# Fitting a nanobody to a RING-type domain

How can one binder satisfy a surface where greasy side chains sit beside charges and exposed backbone? Burying the first is favorable, but polar groups that lose their water need new hydrogen-bond partners. This site, formed by loops and helical segments of a RING-type domain-containing protein from Emiliania huxleyi, poses that problem.

Target sequence: MAPDLMETEDCCPLCMEDLDITERNFWPCKCGYQICLFCYRHIKEDLNGLCPACRTPYDDANVKLVTPDPQE

Starting nanobody (VHH), 121 residues: QVQLVESGGGLVQAGGSLRLSCAASGFTFPILNARWYRQAPGKEREWVAAISFRGSNTYYADSVKGRFTISRDNAKNTVYLQMNSLKPEDTAVYYCNVAGLDSYPYLPEYWGQGTQVTVSA

Co-folded model of the target and the binder:
């Protein structure tokens, strides 16, 4: 059985590191596949520039970034 | 040219220790997350351990918790499994599995060829 604990929210699915407050609201792809800023930058700058889930090219203009509520 | 090579397996008496290595080469990017699996003869492959890119998160199957330690050295692009207090039921072929961005669309999986671990009573 794959480890269910690695399915918890707030971790990047690629590197499995915890997402910080900014990254939890970082949505680089319209398909909803969320990754951390490090993995996003790496894919765009060093690799193919495509979303790992849907293969749509990443475009900084399409990124959704919601300012986190300070009380969270 | 992506290649994962496990090493460090062998024959060891119960209670002994082994350190497995999984060396990665040919990747155009660093290994992001890494996992160890094992498969005993006639059984399904089972998950053993996982480690995040910077090592801040580690996870273990209940059957090995407290005895095995996963670690990594990103400068060498290598993942390790320290196995202590080995038991005959740990006998299996051990495989490393890593997430690789070159193998999307669905599951970023690369697998090594495996290394045999045999624990005698």
């Amino acid at each position: 059985m794959a480890p269910d604990l690695m399915e918890t929210e707030d971790c990047c699915p690629l590197c499995m590191e915890d997402l910080d407050i900014t990254e939890r609201n970082f949505w680089p792809c319209k398909c909803g596949y969320q990754i951390c800023l490090f993995c996003y930058r790496h894919i765009k700058e060093d690799l193919n520039g495509l979303c790992p889930a849907c293969r749509t090219p990443y475009d900084d203009a399409n990124v959704k970034l919601v300012t986190p509520d300070p009380q969270e | 040219q992506v290649q994962l090579v496990e090493s460090g397996g062998g024959l060891v008496q119960a209670g002994g220790s082994l350190r497995l290595s999984c060396a990665a080469s040919g990747f155009t990017f660093p290994i992001l997350n890494a996992r160890w699996y094992r498969q005993a003869p006639g059984k399904e492959r089972e998950w053993v351990a996982a480690i995040s890119f910077r090592g801040s998160n580690t996870y273990y199957a209940d059957s090995v918790k407290g005895r095995f330690t996963i670690s990594r050295d990103n400068a060498k692009n290598t993942v390790y499994l320290q196995m202590n207090s080995l038991k005959p039921e740990d006998t299996a072929v051990y495989y490393c599995n890593v997430a690789g961005l070159d193998s999307y669309p669905y599951l970023p999986e690369y697998w090594g060829q495996g290394t045999q671990v045999t624990v005698s009573a």

All structures and changes in binding here are computed, and none has been checked by measurement. Numbering is sequential along each chain, not by an antibody scheme. Each step makes substitutions in the best design so far, called the parent, and is compared with it.

## 1. P105T

Does P105T make this nanobody a better or a worse binder?

Prediction: Neither; it stays comparable. In the binder's CDR3 loop, Pro105 only grazes target Pro52 and Arg55, and threonine finds no lasting contact. Little is lost or gained, and the starting design remains the parent.

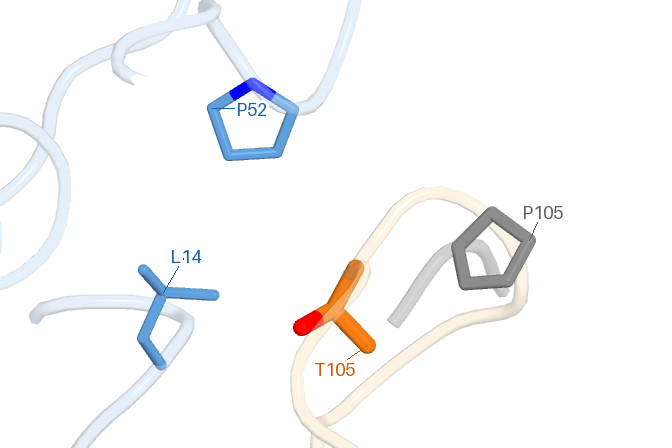
P105T near target Leu14 and Pro52, with the old binder laid onto the new pose, the old side chain gray, the new one orange and target residues blue. These views use one predicted model apiece and draw its polar contacts as dashes; some don't hold up in repeat predictions, and the text doesn't count them.

## 2. F29H + R54L

How does F29H + R54L alter recognition of the target?

Prediction: Recognition is essentially unchanged. In CDR1, histidine rests against target His42 as phenylalanine does. In CDR2, Leu54 keeps arginine's packing and backbone hydrogen bond with target Glu17, suggesting that this contact needs no positive charge. Binder Tyr104 gains target Leu50, while binder Leu101 leaves target Leu14. Neither substitution is kept.

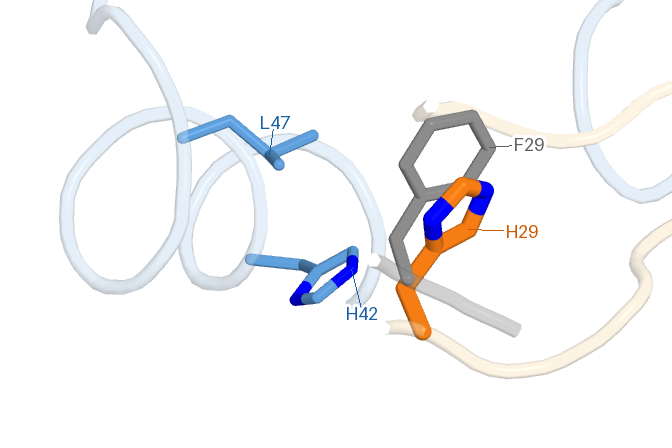
F29H beside target His42 and Leu47.

## 3. N33K

True or false: the N33K variant is predicted to bind less tightly than the parent.

Prediction: False; binding is roughly equal. In CDR1, Asn33 hydrogen-bonds to the backbone of target Leu14 and lies against Met16. The longer lysine forms a salt bridge with target Glu7, bonds to the Pro13 and Leu14 backbones, and lines Leu14, Cys15 and Met16. However, binder Tyr104 loses target Pro52, and the cost of desolvating a charge may also offset the gains. The parent stays.

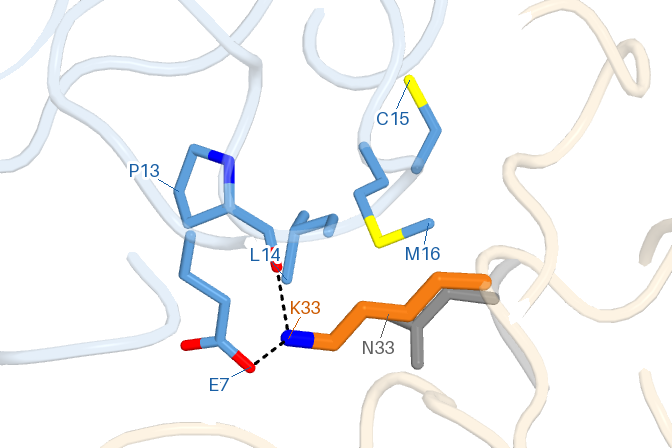
N33K with target Glu7 and Pro13 through Met16.

## 4. L32Y + N57R

Is L32Y + N57R deleterious to binding?

Prediction: Yes, deleterious. In the parent, CDR1 Leu32 nestles against target Leu14, Cys15 and Cys39, while CDR2 Asn57 hydrogen-bonds to target Asp18 and the Met16 backbone. Larger side chains may spoil either fit, but the variant cannot be placed reliably on the target, so the cause is uncertain. The pair is dropped.

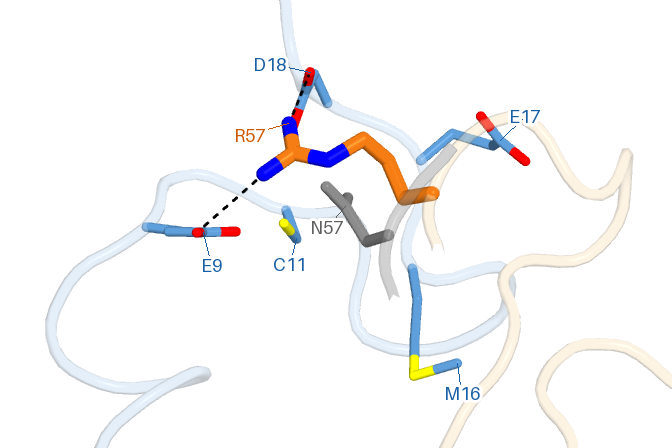
N57R with target Glu9, Cys11, Met16, Glu17 and Asp18.

## 5. P30A + S52V

Is binding worse or better with P30A + S52V?

Prediction: Worse. CDR1 Pro30 has no persistent contact, whereas CDR2 Ser52 sits against target Met16 and Glu17 and hydrogen-bonds to the latter. Valine lacks serine's hydroxyl, and removing proline may loosen CDR1. Without a trustworthy model of the complex, either explanation is possible. The parent stays.

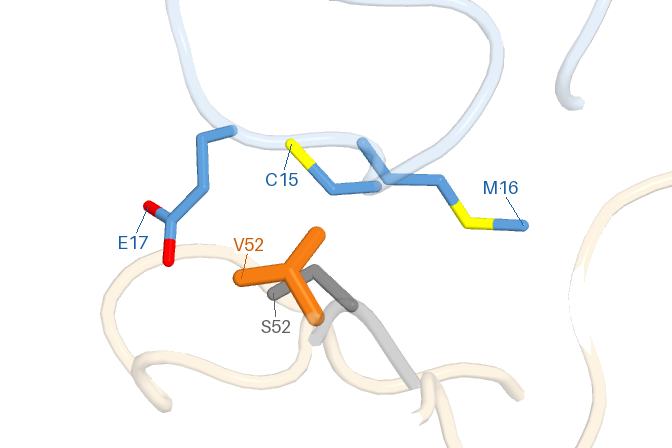
S52V beside target Cys15, Met16 and Glu17.

## 6. Y59W

Does Y59W weaken or strengthen binding?

Prediction: Neither; it holds steady. CDR2 Tyr59 just brushes target Cys11, and the broader tryptophan ring lies against target Met16. Other binder residues already cover that methionine, which may explain the lack of benefit. The substitution is not kept.

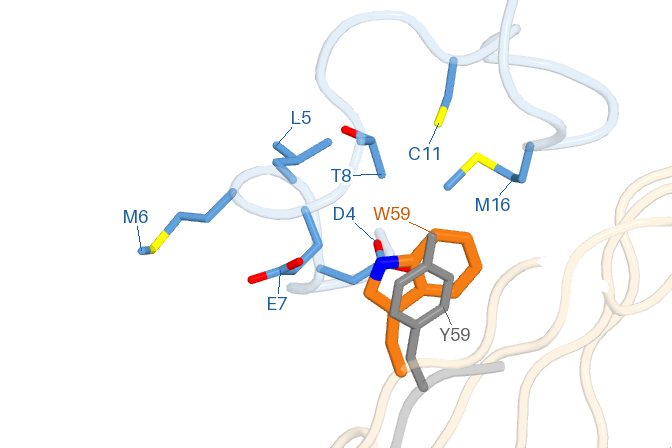
Y59W with target Asp4 through Thr8, Cys11 and Met16.

## 7. R35H + L101F

Does R35H + L101F give a better or a worse binder?

Prediction: Neither; the two are comparable. CDR1 position 35 skims target Met16 with either side chain. In CDR3, Leu101 touches target Leu14 and Leu47, while phenylalanine trades Leu14 for Phe38, Cys39 and His42. Binder Phe29 and Trp47 lose target His42 and Pro3, respectively, so packing seems to be redistributed without net gain. The parent stays.

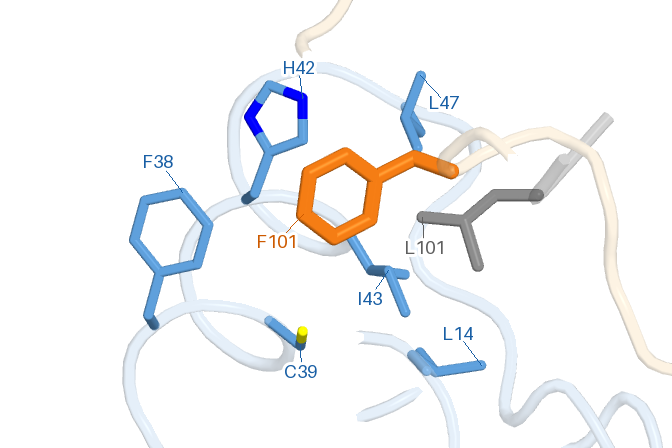
L101F among target Leu14, Phe38, Cys39, His42, Ile43 and Leu47.

## 8. R35Y + R54P

What does R35Y + R54P do to recognition of the target?

Prediction: Recognition worsens. Binder Arg35 hardly reaches the target, but Arg54 bonds through its backbone to target Glu17. Proline has no amide hydrogen to donate and restricts loop shape, making it a plausible cause. No dependable pose emerges, however, and the tyrosine could contribute. Both are dropped.

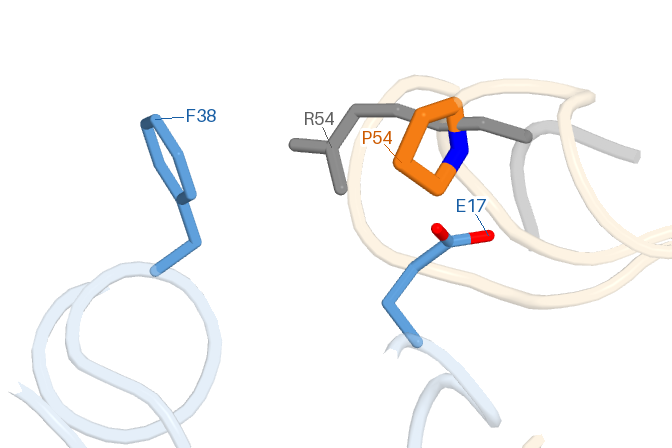
R54P near target Glu17 and Phe38.

## 9. N33R

True or false: the N33R variant is expected to bind less tightly than the parent.

Prediction: False; binding is about equal. Arginine extends this position's packing from target Met16 to Leu14 and Cys15, and a bond between backbones replaces asparagine's hydrogen bond to Leu14. Binder Leu101 loses that same leucine, perhaps cancelling the gain. The parent stays.

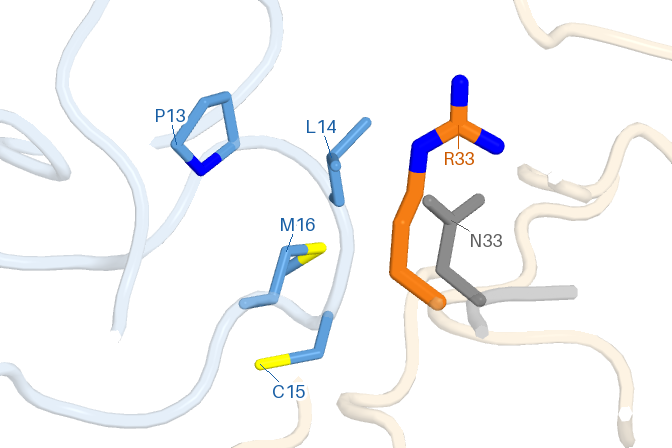
N33R alongside target Pro13 through Met16.

## 10. F29H + N33I

Is F29H + N33I harmful to binding?

Prediction: No; it is advantageous. Binder Ile33 gives up asparagine's hydrogen bond but spreads nonpolar surface over target Leu14, Cys15 and Met16. Binder His29 meets target His42 more lightly than phenylalanine does. Since F29H belongs to a neutral pair in step 2, isoleucine seems the likelier contributor, though neither is tested alone. This variant becomes the parent.

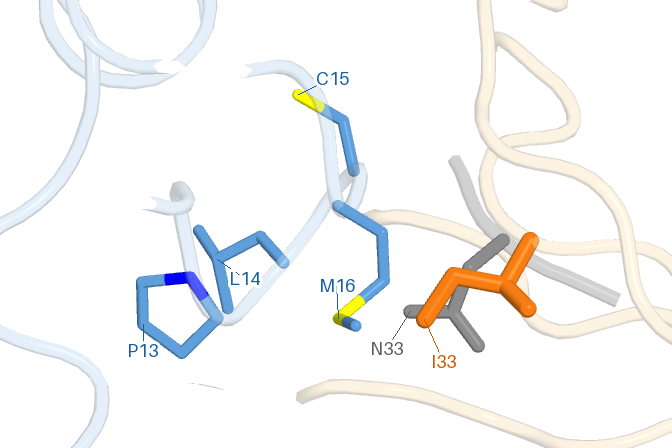
N33I alongside target Pro13 through Met16.

## 11. R54Y + L101I

With R54Y + L101I, is binding worse or better?

Prediction: Worse. In the new parent, binder Leu101 fits against target Cys39, His42, Ile43 and Leu47, and binder Arg54 still holds target Glu17. Isoleucine branches closer to the backbone and may fit poorly, or tyrosine may disturb CDR2. The variant's placement is too uncertain to decide, and neither is kept.

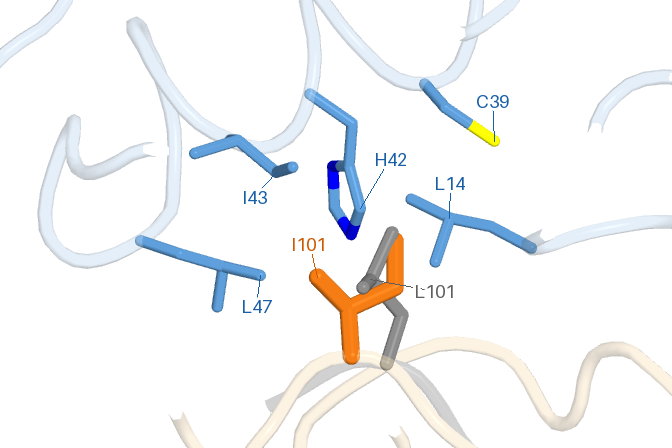
L101I among target Leu14, Cys39, His42, Ile43 and Leu47.

## 12. I33K + P108V

Does I33K + P108V weaken or strengthen binding?

Prediction: It strengthens binding. Binder Lys33 keeps target Met16 but exchanges packing against Leu14 and Cys15 for a salt bridge to Glu7 and a hydrogen bond to the Pro13 backbone. Binder Leu32 gains target Cys39, and the binder's Tyr104 backbone now bonds to target Asn48 and Arg55.

CDR3 position 108 makes no stable contact before or after, but removing proline may let the loop settle differently. Lysine alone is neutral against asparagine in step 3, so the credit stays with the pair. Both are carried forward.

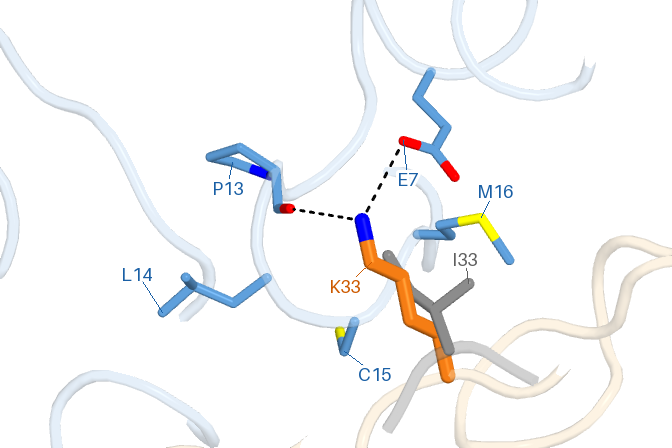
I33K with target Glu7 and Pro13 through Met16.

## 13. Y104L

Is the nanobody a better or a worse binder after Y104L?

Prediction: Neither; it remains comparable. Leucine loses the ring's packing against target Arg55 but preserves the backbone bonds to Asn48 and Arg55, which appear to matter more. Binder Pro105 and Tyr106 pick up contacts with that arginine, possibly compensating. The parent keeps tyrosine.

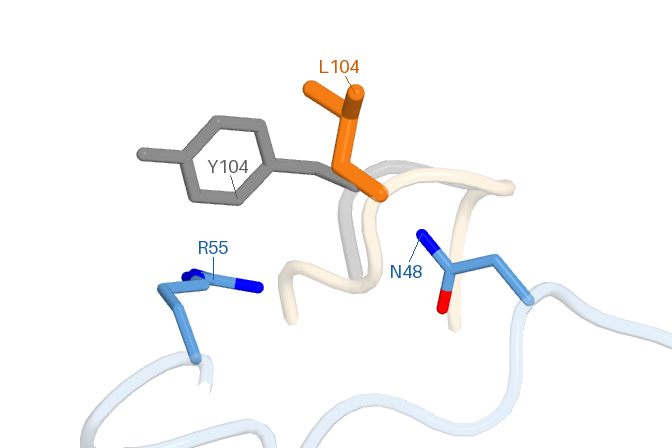
Y104L beside target Asn48 and Arg55.

## 14. P105T

How does P105T alter recognition in the current parent?

Prediction: Recognition improves. Binder Pro105 lies against target Leu50 and Pro52. Threonine instead contacts Ile43 and Pro52, hydrogen-bonds to Asn48, and bonds through its backbone to Arg55. Its methyl and hydroxyl groups suit this mixed patch. Binder Tyr106 takes over from Tyr104 in packing against target Arg55, while binder Ser103 loses its bond to target Asn48.

The same substitution is neutral in step 1, so the intervening changes have probably positioned CDR3 to use it. Thr105 joins the parent.

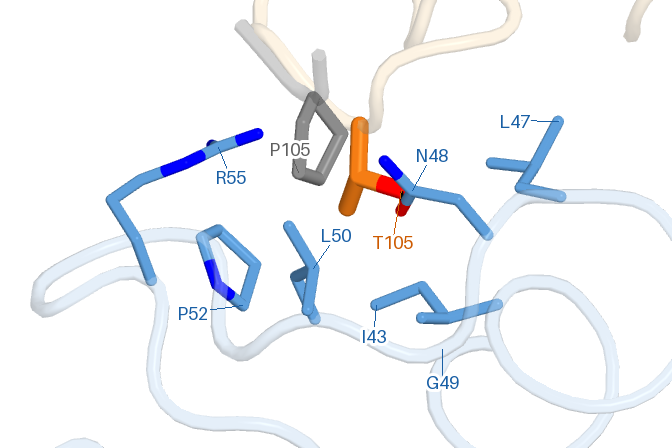
P105T with target Ile43, Leu47 through Leu50, Pro52 and Arg55.

## 15. G100S

True or false: the G100S variant is computed to bind less tightly than the parent.

Prediction: False; it binds more tightly. Neither glycine nor serine at this CDR3 position holds a target contact. Elsewhere, binder Arg35 gains target Pro3, framework Trp47 gains target Met1, and binder Leu107 loses target Leu14. Local contacts do not explain the result, although replacing glycine may stiffen the loop. Ser100 is carried forward.

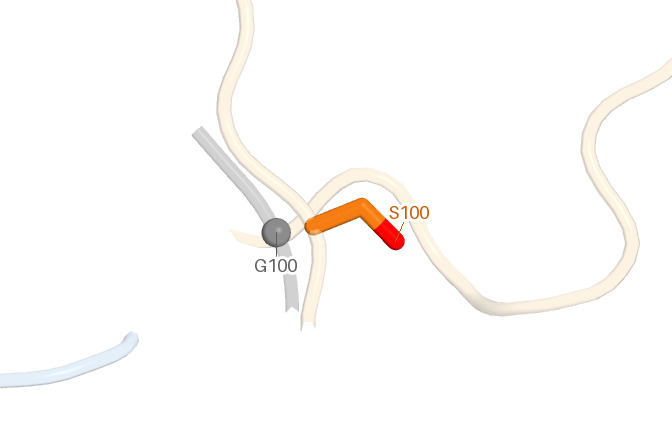
G100S, with no target residue close enough to be drawn.

## 16. S52L

Is S52L deleterious to binding?

Prediction: Yes, severely. Leucine still lies against target Met16 and Glu17 but cannot make serine's hydrogen bond to Glu17. In CDR1, Leu32 loses target Cys39, Lys33 its bond to target Pro13, and Arg35 its contact with target Pro3. The bulky side chain probably both deprives the carboxylate of a partner and shifts the binder. The parent keeps serine.

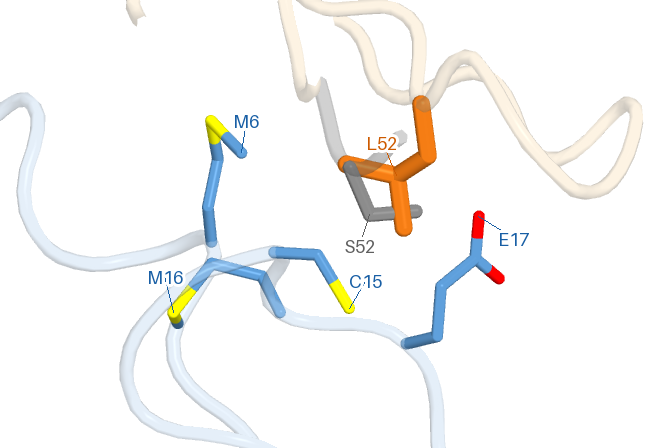
S52L with target Met6, Cys15, Met16 and Glu17.

## 17. Y59R + L101V

Is binding worse or better with Y59R + L101V?

Prediction: Far worse. Binder Tyr59 rests against target Met6, whereas arginine only grazes Met16. The shorter Val101 retains target Leu14 and Leu47 but misses Ile43. Binder His29, Leu32 and Arg35 also lose contacts, despite gains by Ala50 and Leu107. Poorer hydrophobic packing is a likely cause, but the substitutions cannot be judged separately. Both are dropped.

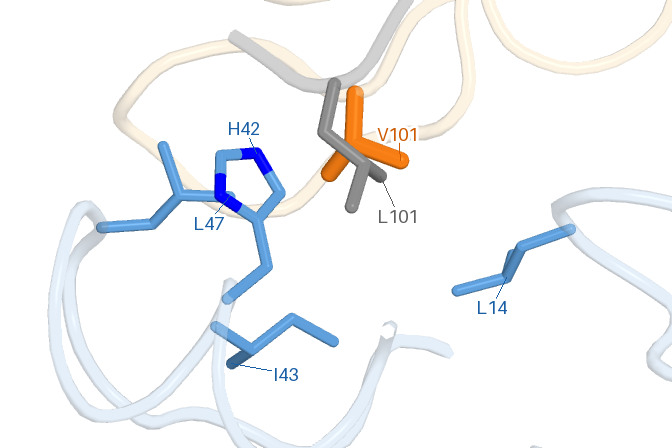
L101V among target Leu14, His42, Ile43 and Leu47.

## The resulting design

The best design comes from step 15 and carries F29H + N33K + G100S + P105T + P108V relative to the start. It is predicted to bind far better than the starting nanobody, with moderate confidence in the modelled interface.

Final sequence: QVQLVESGGGLVQAGGSLRLSCAASGFTHPILKARWYRQAPGKEREWVAAISFRGSNTYYADSVKGRFTISRDNAKNTVYLQMNSLKPEDTAVYYCNVASLDSYTYLVEYWGQGTQVTVSA

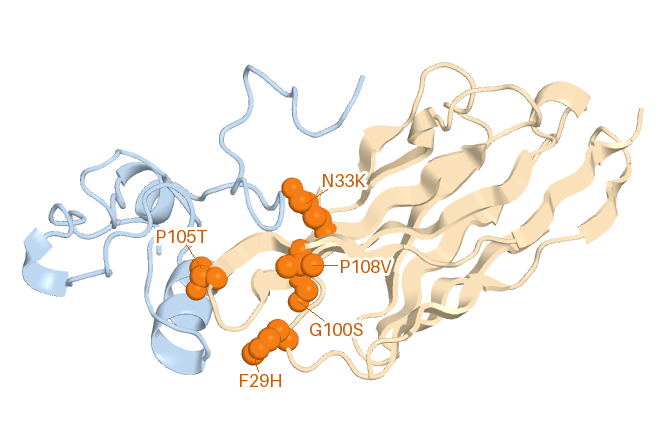
The whole final complex, with the target pale blue, the binder pale orange and side chains that differ from the start as orange spheres.

## What this target wants from a binder

The predictions favor a polar CDR2 cradle around target Glu17, built from binder Ser52, Ser56 and the backbone of residues 53 to 55, with Asn57 bonding to target Asp18 nearby. Position 52 appears to need a small hydrogen-bond donor, since both variants with a hydrophobic residue there fare worse.

For the nonpolar patch around target Leu14, Cys39, Ile43 and Leu47, they favor leucines at binder positions 32 and 101, though a pair including Phe101 is tolerated. Binder Trp47 and Tyr59 cover the target's N-terminal segment. Binder position 33 accepts several side chains, with lysine preferred in the company of Val108. In CDR3, the backbone at 104 and a threonine at 105 engage target Asn48 and Arg55, apparently helped by loop residues that make no steady contact themselves.

The predictions argue most clearly against hydrophobic bulk at binder position 52. On the weaker evidence of paired substitutions, they also discourage beta-branched residues at 101, proline or tyrosine at 54, tyrosine at 32, and arginine at 57 or 59.